Response regulator receiver domains have a surface on which greasy and charged residues lie side by side, and the site considered here, on such a domain from Micrococcales, was typical. Leu95, Leu98 and several alanines offered hydrophobic contact, but around them stood Arg75, Arg118 and Arg127 as well as Glu76, Glu91, Glu99, Asp103 and Glu104. A binder therefore had to cover the nonpolar patch without leaving charges unpaired or set against their like. No binding was measured: the structures and the effects of every substitution described here are all computed predictions.

The target sequence was: MQMESTERRVAVIIEDDADIRHLLESVLTGAGFHVVATGNGLDGIAAVRTHDPLLTTLDVSMPGIDGLETARRIREFSPTHLVMISARTSEGDALRGLEAGADEYLTKPFRPRELRARIEAALRNPRAARSTL

The binder was a nanobody, numbered sequentially along its chain, and its starting sequence was: QVQLVESGGGLVQAGGSLRLSCAASGSISYIRLAGWYRQAPGKERELVAAITRLGFTLYADSVKGRFTISRDNAKNTVYLQMNSLKPEDTAVYYCNFGGLLRTGSRFKEYEYWGKGTPVTVSS

A model of the two together, with the target as the first chain:
Amino acid sequence: MQMESTERRVAVIIEDDADIRHLLESVLTGAGFHVVATGNGLDGIAAVRTHDPLLTTLDVSMPGIDGLETARRIREFSPTHLVMISARTSEGDALRGLEAGADEYLTKPFRPRELRARIEAALRNPRAARSTL
Amino acid sequence: QVQLVESGGGLVQAGGSLRLSCAASGSISYIRLAGWYRQAPGKERELVAAITRLGFTLYADSVKGRFTISRDNAKNTVYLQMNSLKPEDTAVYYCNFGGLLRTGSRFKEYEYWGKGTPVTVSS
């Protein structure tokens, strides 16, 4: 009963498609995260600010929301490990995602096992830079 | 101050290999994205390869299969192994690091560029 010796691991999902959102919830819950799922960029930014997640997934293919701008806004205040998910497969699109603040860029369709592996790699590495005083 | 120092450039015959290194001097707490760019005379600077903290990589089409980017996070050093070099690879190669610094309760993304290391591939 005394399992919780480690900090609670929070992940935020930013994804408007309910089926993909549920898939992501399943994968992240299975990886040990407490998941906060959101359906649009503005709610996603608010959730990242509120919950200070270790990991955030951001679907940049969402209609009506600029996913690159969402990433830029998150980076103004959060070092969350940011995984962009996109239907766009070009190296130019991937570079733009990384420059906007993503730590990883995953193309759709993606395999749940591949996502799980990327998450587990992120868990082995400390979260973003800490300022030194 | 952070300063990036490239090394490993030089003159090499076509078909040969070079290994570029880029090391940060000074204190860096976090490198999110690192990369190599190149600029040939009369051309715009172009991406060669980029790598994220966890090893996600991108390559320009012109170098895929011949060049390999890697990083050593403990040393804050990024490498570019360049094999099967061609005269078209002749350029000044620049490394670029992007990182985050905490400023109170906020973060700022910082970007640093090296001064460049020339690579000449003779036919």

In the starting model, Leu33 of the first binding loop (CDR1) and Thr52 and Phe56 of the second (CDR2) lay against target Leu98. Leu58, also in CDR2, covered Ala94 and Leu95, while Phe107 in the third loop (CDR3) met Phe77, Ser78 and Pro79. Arg32 in CDR1 hydrogen-bonded to the backbone of Leu98 and Ala102, although it lay near the like-charged Arg75.

The first variant combined arginine 32 to asparagine, leucine 58 to methionine and phenylalanine 107 to glutamate. Together they were predicted to destabilize the complex severely, and the starting design was kept. The model no longer placed the nanobody with confidence, so no new contacts can be described. One plausible contributor was the charge brought by Glu107 to a spot where Phe107 had rested on Phe77 and Pro79, but the three effects cannot be separated.

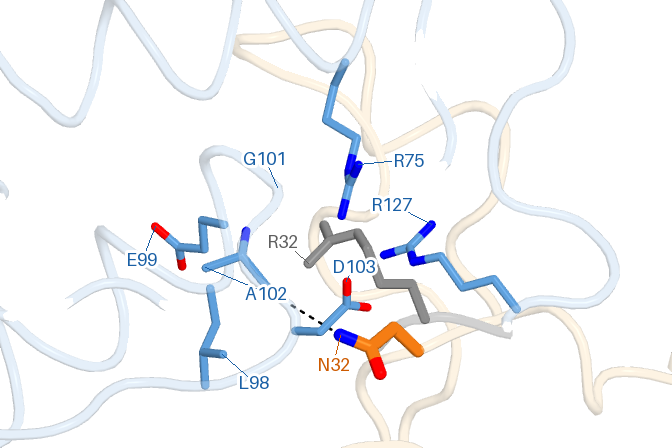
Arginine 32 to asparagine, with the old side chain in gray, the new one in orange and target residues, including Arg75, Leu98 and Asp103, in blue. Dashes in these pictures mark polar contacts in a single prediction; only those that persist from model to model count as bonds in the text.

A single substitution followed in CDR2, arginine 53 to glutamate. It was predicted to stabilize the complex and became the working design. Arg53 had made only slight contact with His81, Asn125 and Pro126, whereas Glu53 formed salt bridges with target Arg127 and Arg130. Opposite charges now met where like charges had been neighbors, which probably explains the gain, even though Tyr30 lost its packing against Ala128.

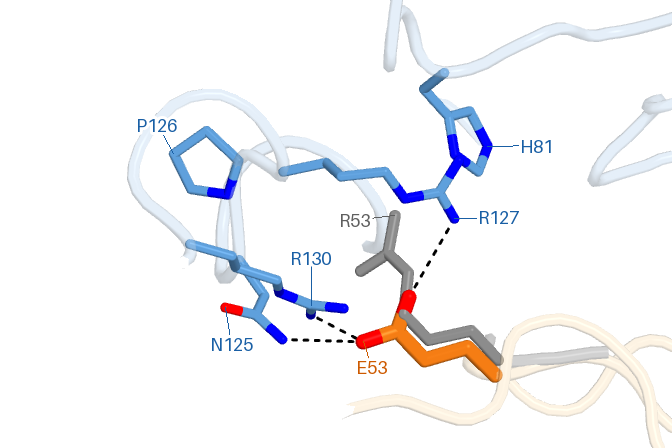
Arginine 53 to glutamate, near target residues His81, Asn125, Arg127 and Arg130.

In CDR1, leucine 33 was changed to glutamate. This substitution alone was expected to hurt binding badly, and it was not carried forward. Leu33 had packed on Leu98 and Glu99; with glutamate there, the model lost confidence in the whole arrangement. An acidic side chain was probably a poor match for a greasy leucine and an acidic neighbor.

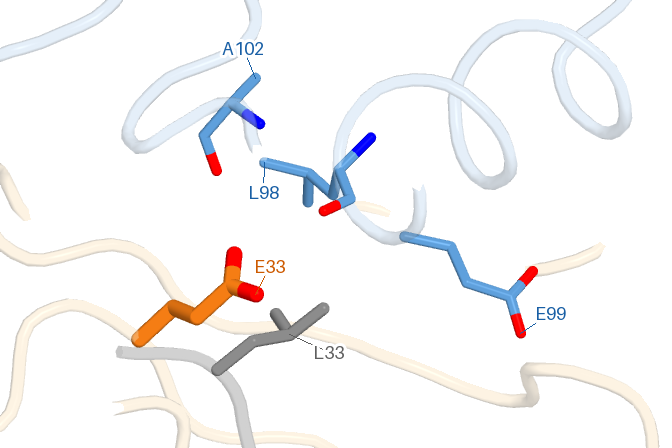
Leucine 33 to glutamate, near target residues Leu98, Glu99 and Ala102.

The following variant joined glutamate 53 to serine in CDR2 with glycine 98 to isoleucine and glutamate 109 to glutamine in CDR3. The set was predicted to stabilize the complex further and was adopted as the working design. Ser53 gave up both salt bridges and only grazed Asp103, while Ile98 made no steady contact. Gln109 packed on Arg75, which Glu109 had merely brushed, and Arg32 gained a hydrogen bond to the backbone of Gly101, though Leu100 moved off Arg75. These contacts do not show which substitution helped, only that the salt bridges could be spared in this combination.

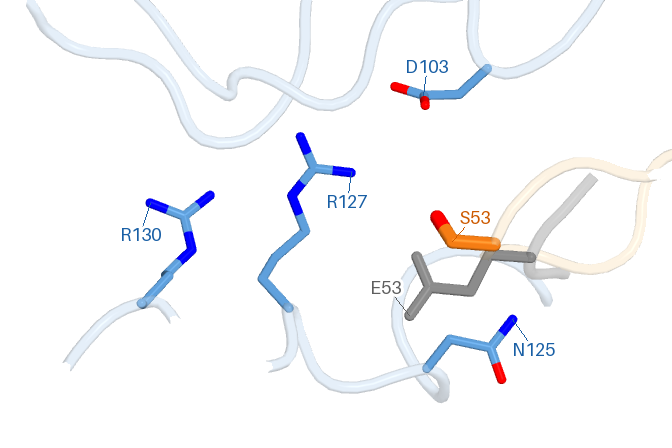
Glutamate 53 to serine, near target residues Asp103, Asn125, Arg127 and Arg130.

Tyrosine 59 to arginine, at the edge of CDR2, was predicted to leave stability essentially unchanged, and the working design stood. Both side chains made only marginal contact with Glu91. The arginine's positive charge found no firm partner there, which may be why it brought no benefit.

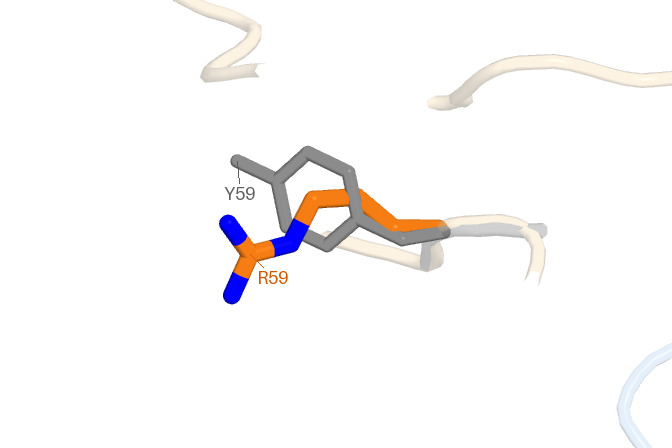
Tyrosine 59 to arginine, with no target residue close enough to be drawn.

Another variant brought together arginine 32 to methionine, leucine 54 to tryptophan and phenylalanine 56 to leucine. It was predicted to destabilize the complex strongly and was set aside. Trp54 gained many contacts, among them His81, Val83 and Arg118, and its backbone hydrogen-bonded to Glu104 and Arg118. Met32, however, lost all of Arg32's hydrogen bonds to the target backbone, and Leu56 no longer packed on Leu98. The wider contact of tryptophan evidently did not make up for the rest, though the share of each change is unknown.

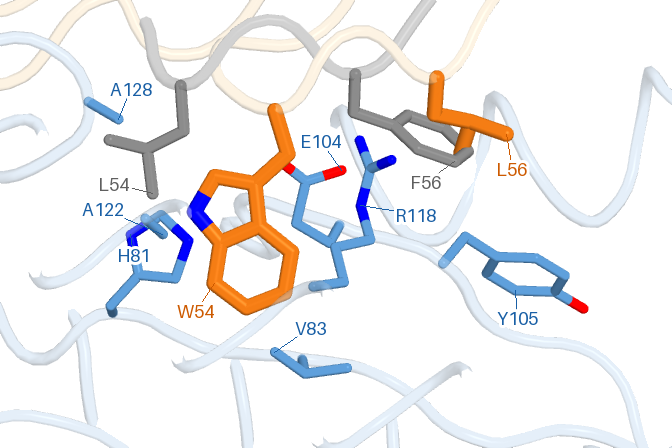
Leucine 54 to tryptophan and phenylalanine 56 to leucine, near target residues His81, Glu104, Tyr105 and Arg118.

Serine 29 to methionine, arginine 32 to glycine and glutamine 109 to asparagine were then combined. The trio was expected to hurt binding badly, and the working design was retained. No dependable placement emerged from the model. Glycine has no side chain with which to replace Arg32's hydrogen bonds, a likely part of the loss, but the other two changes may also have contributed.

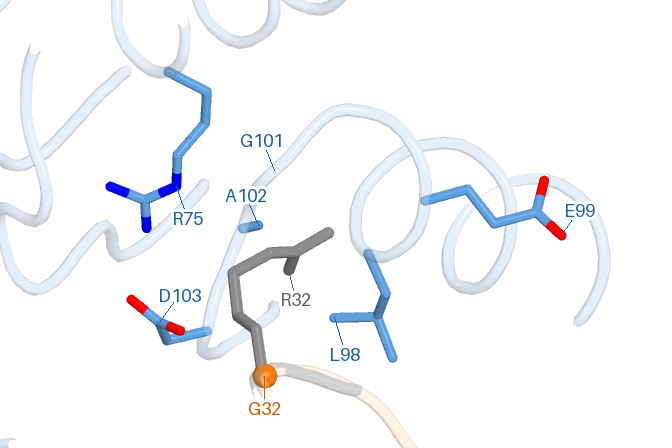
Arginine 32 to glycine, laid onto the earlier design's pose, near target residues Arg75, Leu98, Gly101 and Asp103.

Glycine 55 to isoleucine, in CDR2, was predicted to make almost no difference, and it was not kept. Neither residue held a steady contact with the target, which fits the flat result.

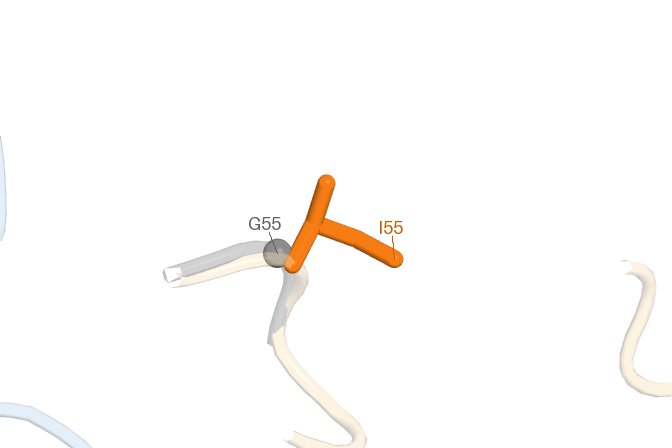
Glycine 55 to isoleucine, with no target residue close enough to be drawn.

Phenylalanine 56 to isoleucine was tested alone, and it was predicted to destabilize the complex; Phe56 therefore stayed. The aromatic ring had packed on Leu98, Glu104 and Tyr105, whereas Ile56 only skimmed Glu104 and Arg118. Nearby, Thr52 lost its packing on Asp103 and its hydrogen bond to that residue's backbone. A new salt bridge from the nanobody's Lys64 to Glu91 did not offset this. The smaller, nonaromatic side chain probably filled the space less well.

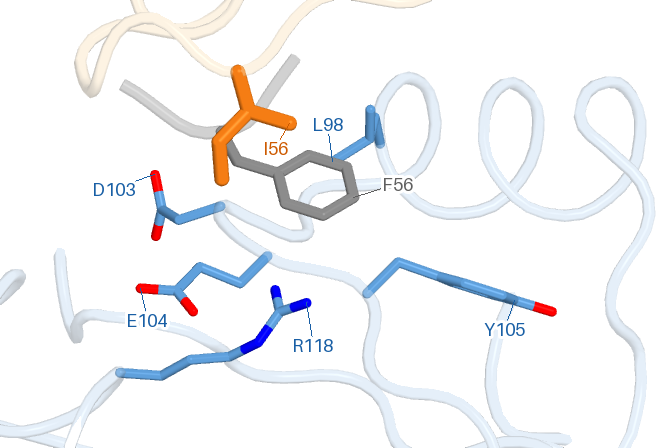
Phenylalanine 56 to isoleucine, near target residues Leu98, Asp103, Glu104 and Tyr105.

The next set comprised tyrosine 30 to glutamine, arginine 32 to alanine and arginine 106 to alanine. It was expected to hurt binding, and none of it was carried forward. Ala32 lost every steady contact of Arg32, including hydrogen bonds to the backbone of Leu98, Gly101 and Ala102. Gln30 gave up the light touches of Tyr30 on Asp103, Ala128 and Ala129, while residue 106 remained marginal beside Glu76. The missing hydrogen bonds offer the likeliest explanation, although the variant does not isolate them.

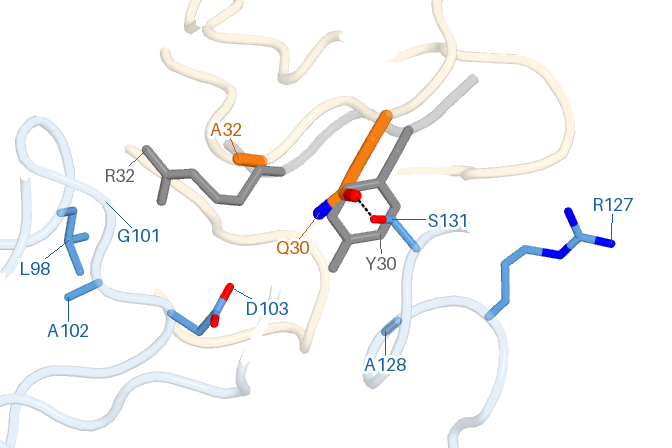
Tyrosine 30 to glutamine and arginine 32 to alanine, near target residues Leu98, Gly101, Ala102 and Ala128.

Glycine 55 to phenylalanine, phenylalanine 56 to valine and arginine 102 to glutamate formed another combined variant. It was predicted to destabilize the complex strongly, so the working design did not change. Val56 had no steady contact, and the hydrogen bonds of Arg32 to Gly101 and Thr52 to Asp103 disappeared. Phe55 found nothing to hold, and Glu102 stayed at the margin near Leu133. The loss of bulk at position 56 was a probable factor, not a proven one.

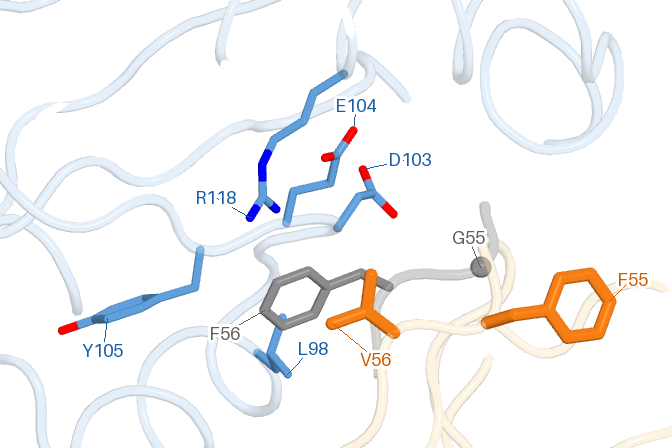
Glycine 55 to phenylalanine and phenylalanine 56 to valine, near target residues Leu98, Asp103, Glu104 and Tyr105.

Leucine 58 to glutamate, tyrosine 59 to isoleucine and leucine 100 to tyrosine were introduced together. Their joint effect was predicted to be strongly destabilizing, and they were dropped. Leu58 had covered Glu91, Ala94, Leu95 and Leu98; Glu58 kept only Ala94. Tyr100 gained packing and a hydrogen bond with Arg130, but Phe107 lost its backbone hydrogen bond with Glu76. An acidic side chain probably suited the leucines at position 58 poorly, though the other changes could also have cost stability.

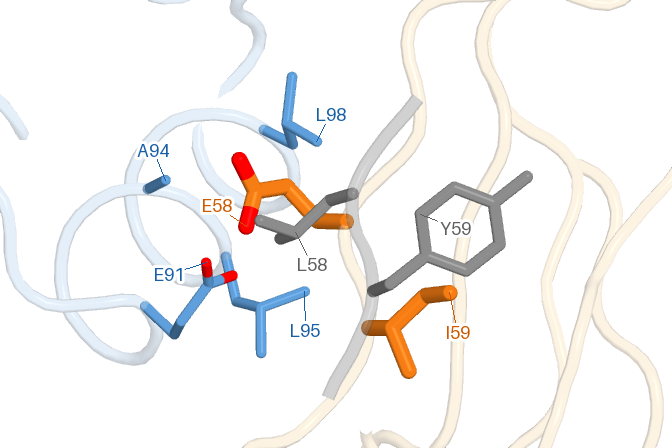
Leucine 58 to glutamate and tyrosine 59 to isoleucine, near target residues Glu91, Ala94, Leu95 and Leu98.

A further variant made milder changes: arginine 32 to lysine, leucine 58 to phenylalanine and phenylalanine 107 to leucine. Even so, it was expected to hurt binding badly, and the working design remained in place. The model gave no trustworthy arrangement. Lysine preserved the positive charge, and the other two replacements were still hydrophobic, so charge and greasiness alone do not account for the result.

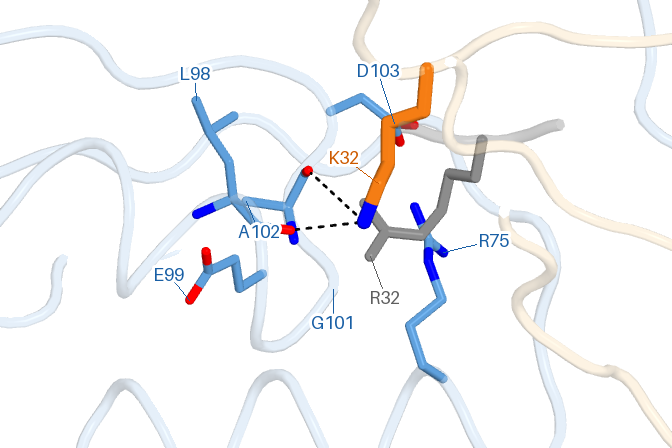
Arginine 32 to lysine, near target residues Arg75, Leu98, Gly101 and Ala102.

Leucine 54 to tyrosine, arginine 102 to lysine and phenylalanine 107 to tyrosine were also made together. This combination was predicted to stabilize the complex and became the new working design. Tyr54 kept the packing on His81 and Ala122 and added Asp103 and Ala128. Tyr107 retained all the contacts of Phe107, Lys102 stayed marginal near Leu133, and Gln109 gained a hydrogen bond to the backbone of Ala100. The broader reach of Tyr54 may have helped, but credit cannot be assigned to it alone.

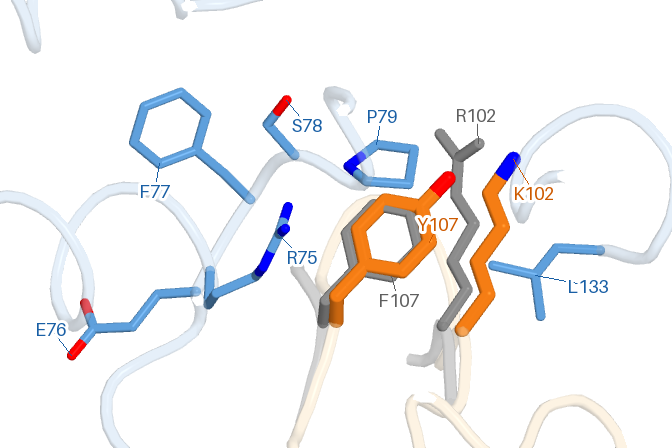
Arginine 102 to lysine and phenylalanine 107 to tyrosine, near target residues Glu76, Phe77, Pro79 and Leu133.

Glutamate 111 to serine, in CDR3, was predicted to have no appreciable effect and was not adopted. Neither side chain had a steady contact with the target, so little change was to be expected.

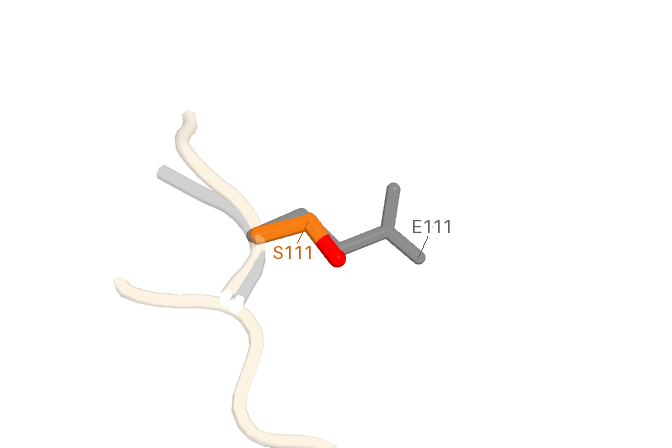
Glutamate 111 to serine, with no target residue close enough to be drawn.

The best design overall was thus the one that had gained Tyr54, Lys102 and Tyr107 on top of Ser53, Ile98 and Gln109. It was predicted to bind much more strongly than the starting nanobody, and its sequence was: QVQLVESGGGLVQAGGSLRLSCAASGSISYIRLAGWYRQAPGKERELVAAITSYGFTLYADSVKGRFTISRDNAKNTVYLQMNSLKPEDTAVYYCNFIGLLKTGSRYKQYEYWGKGTPVTVSS

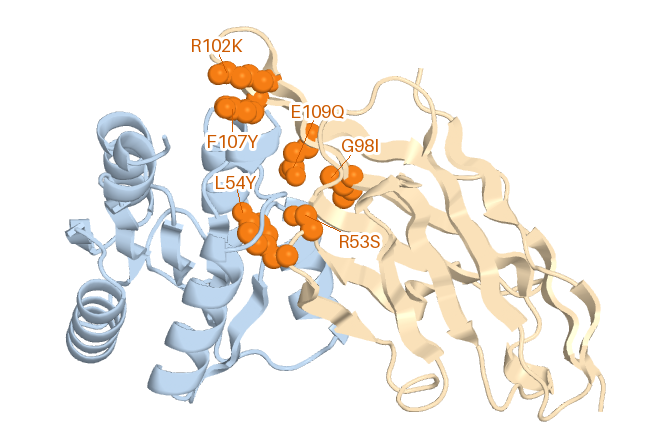
The whole final complex, with the target in pale blue, the binder in pale orange and the side chains that differ from the start as orange spheres.

Taken together, the predictions favored a nonpolar core with polar contacts at its edge. The clearest evidence came from single substitutions: Leu33 should stay hydrophobic against Leu98, and Phe56 should keep its aromatic bulk. Leucine and valine at position 56 also accompanied losses, but in combinations. Leu58 appeared worth keeping over Ala94, Leu95 and Leu98, and Arg32 for its hydrogen bonds to the target backbone; every variant that altered either was predicted to be worse, though neither was tested alone. An aromatic side chain seemed suitable at position 107, where tyrosine was accepted and glutamate and leucine appeared only in failing sets. Tyrosine at 54 and glutamine at 109 belonged to favorable combinations and remain reasonable, unproven choices. Near Arg127 and Arg130, arginine at position 53 was best avoided: glutamate was better by itself, and serine served well in company. Positions 55, 59 and 111 offered little to gain from the single changes tried. Above all, the predictions advised against placing acidic groups on the leucine patch or trading away its well-packed side chains for new contacts elsewhere.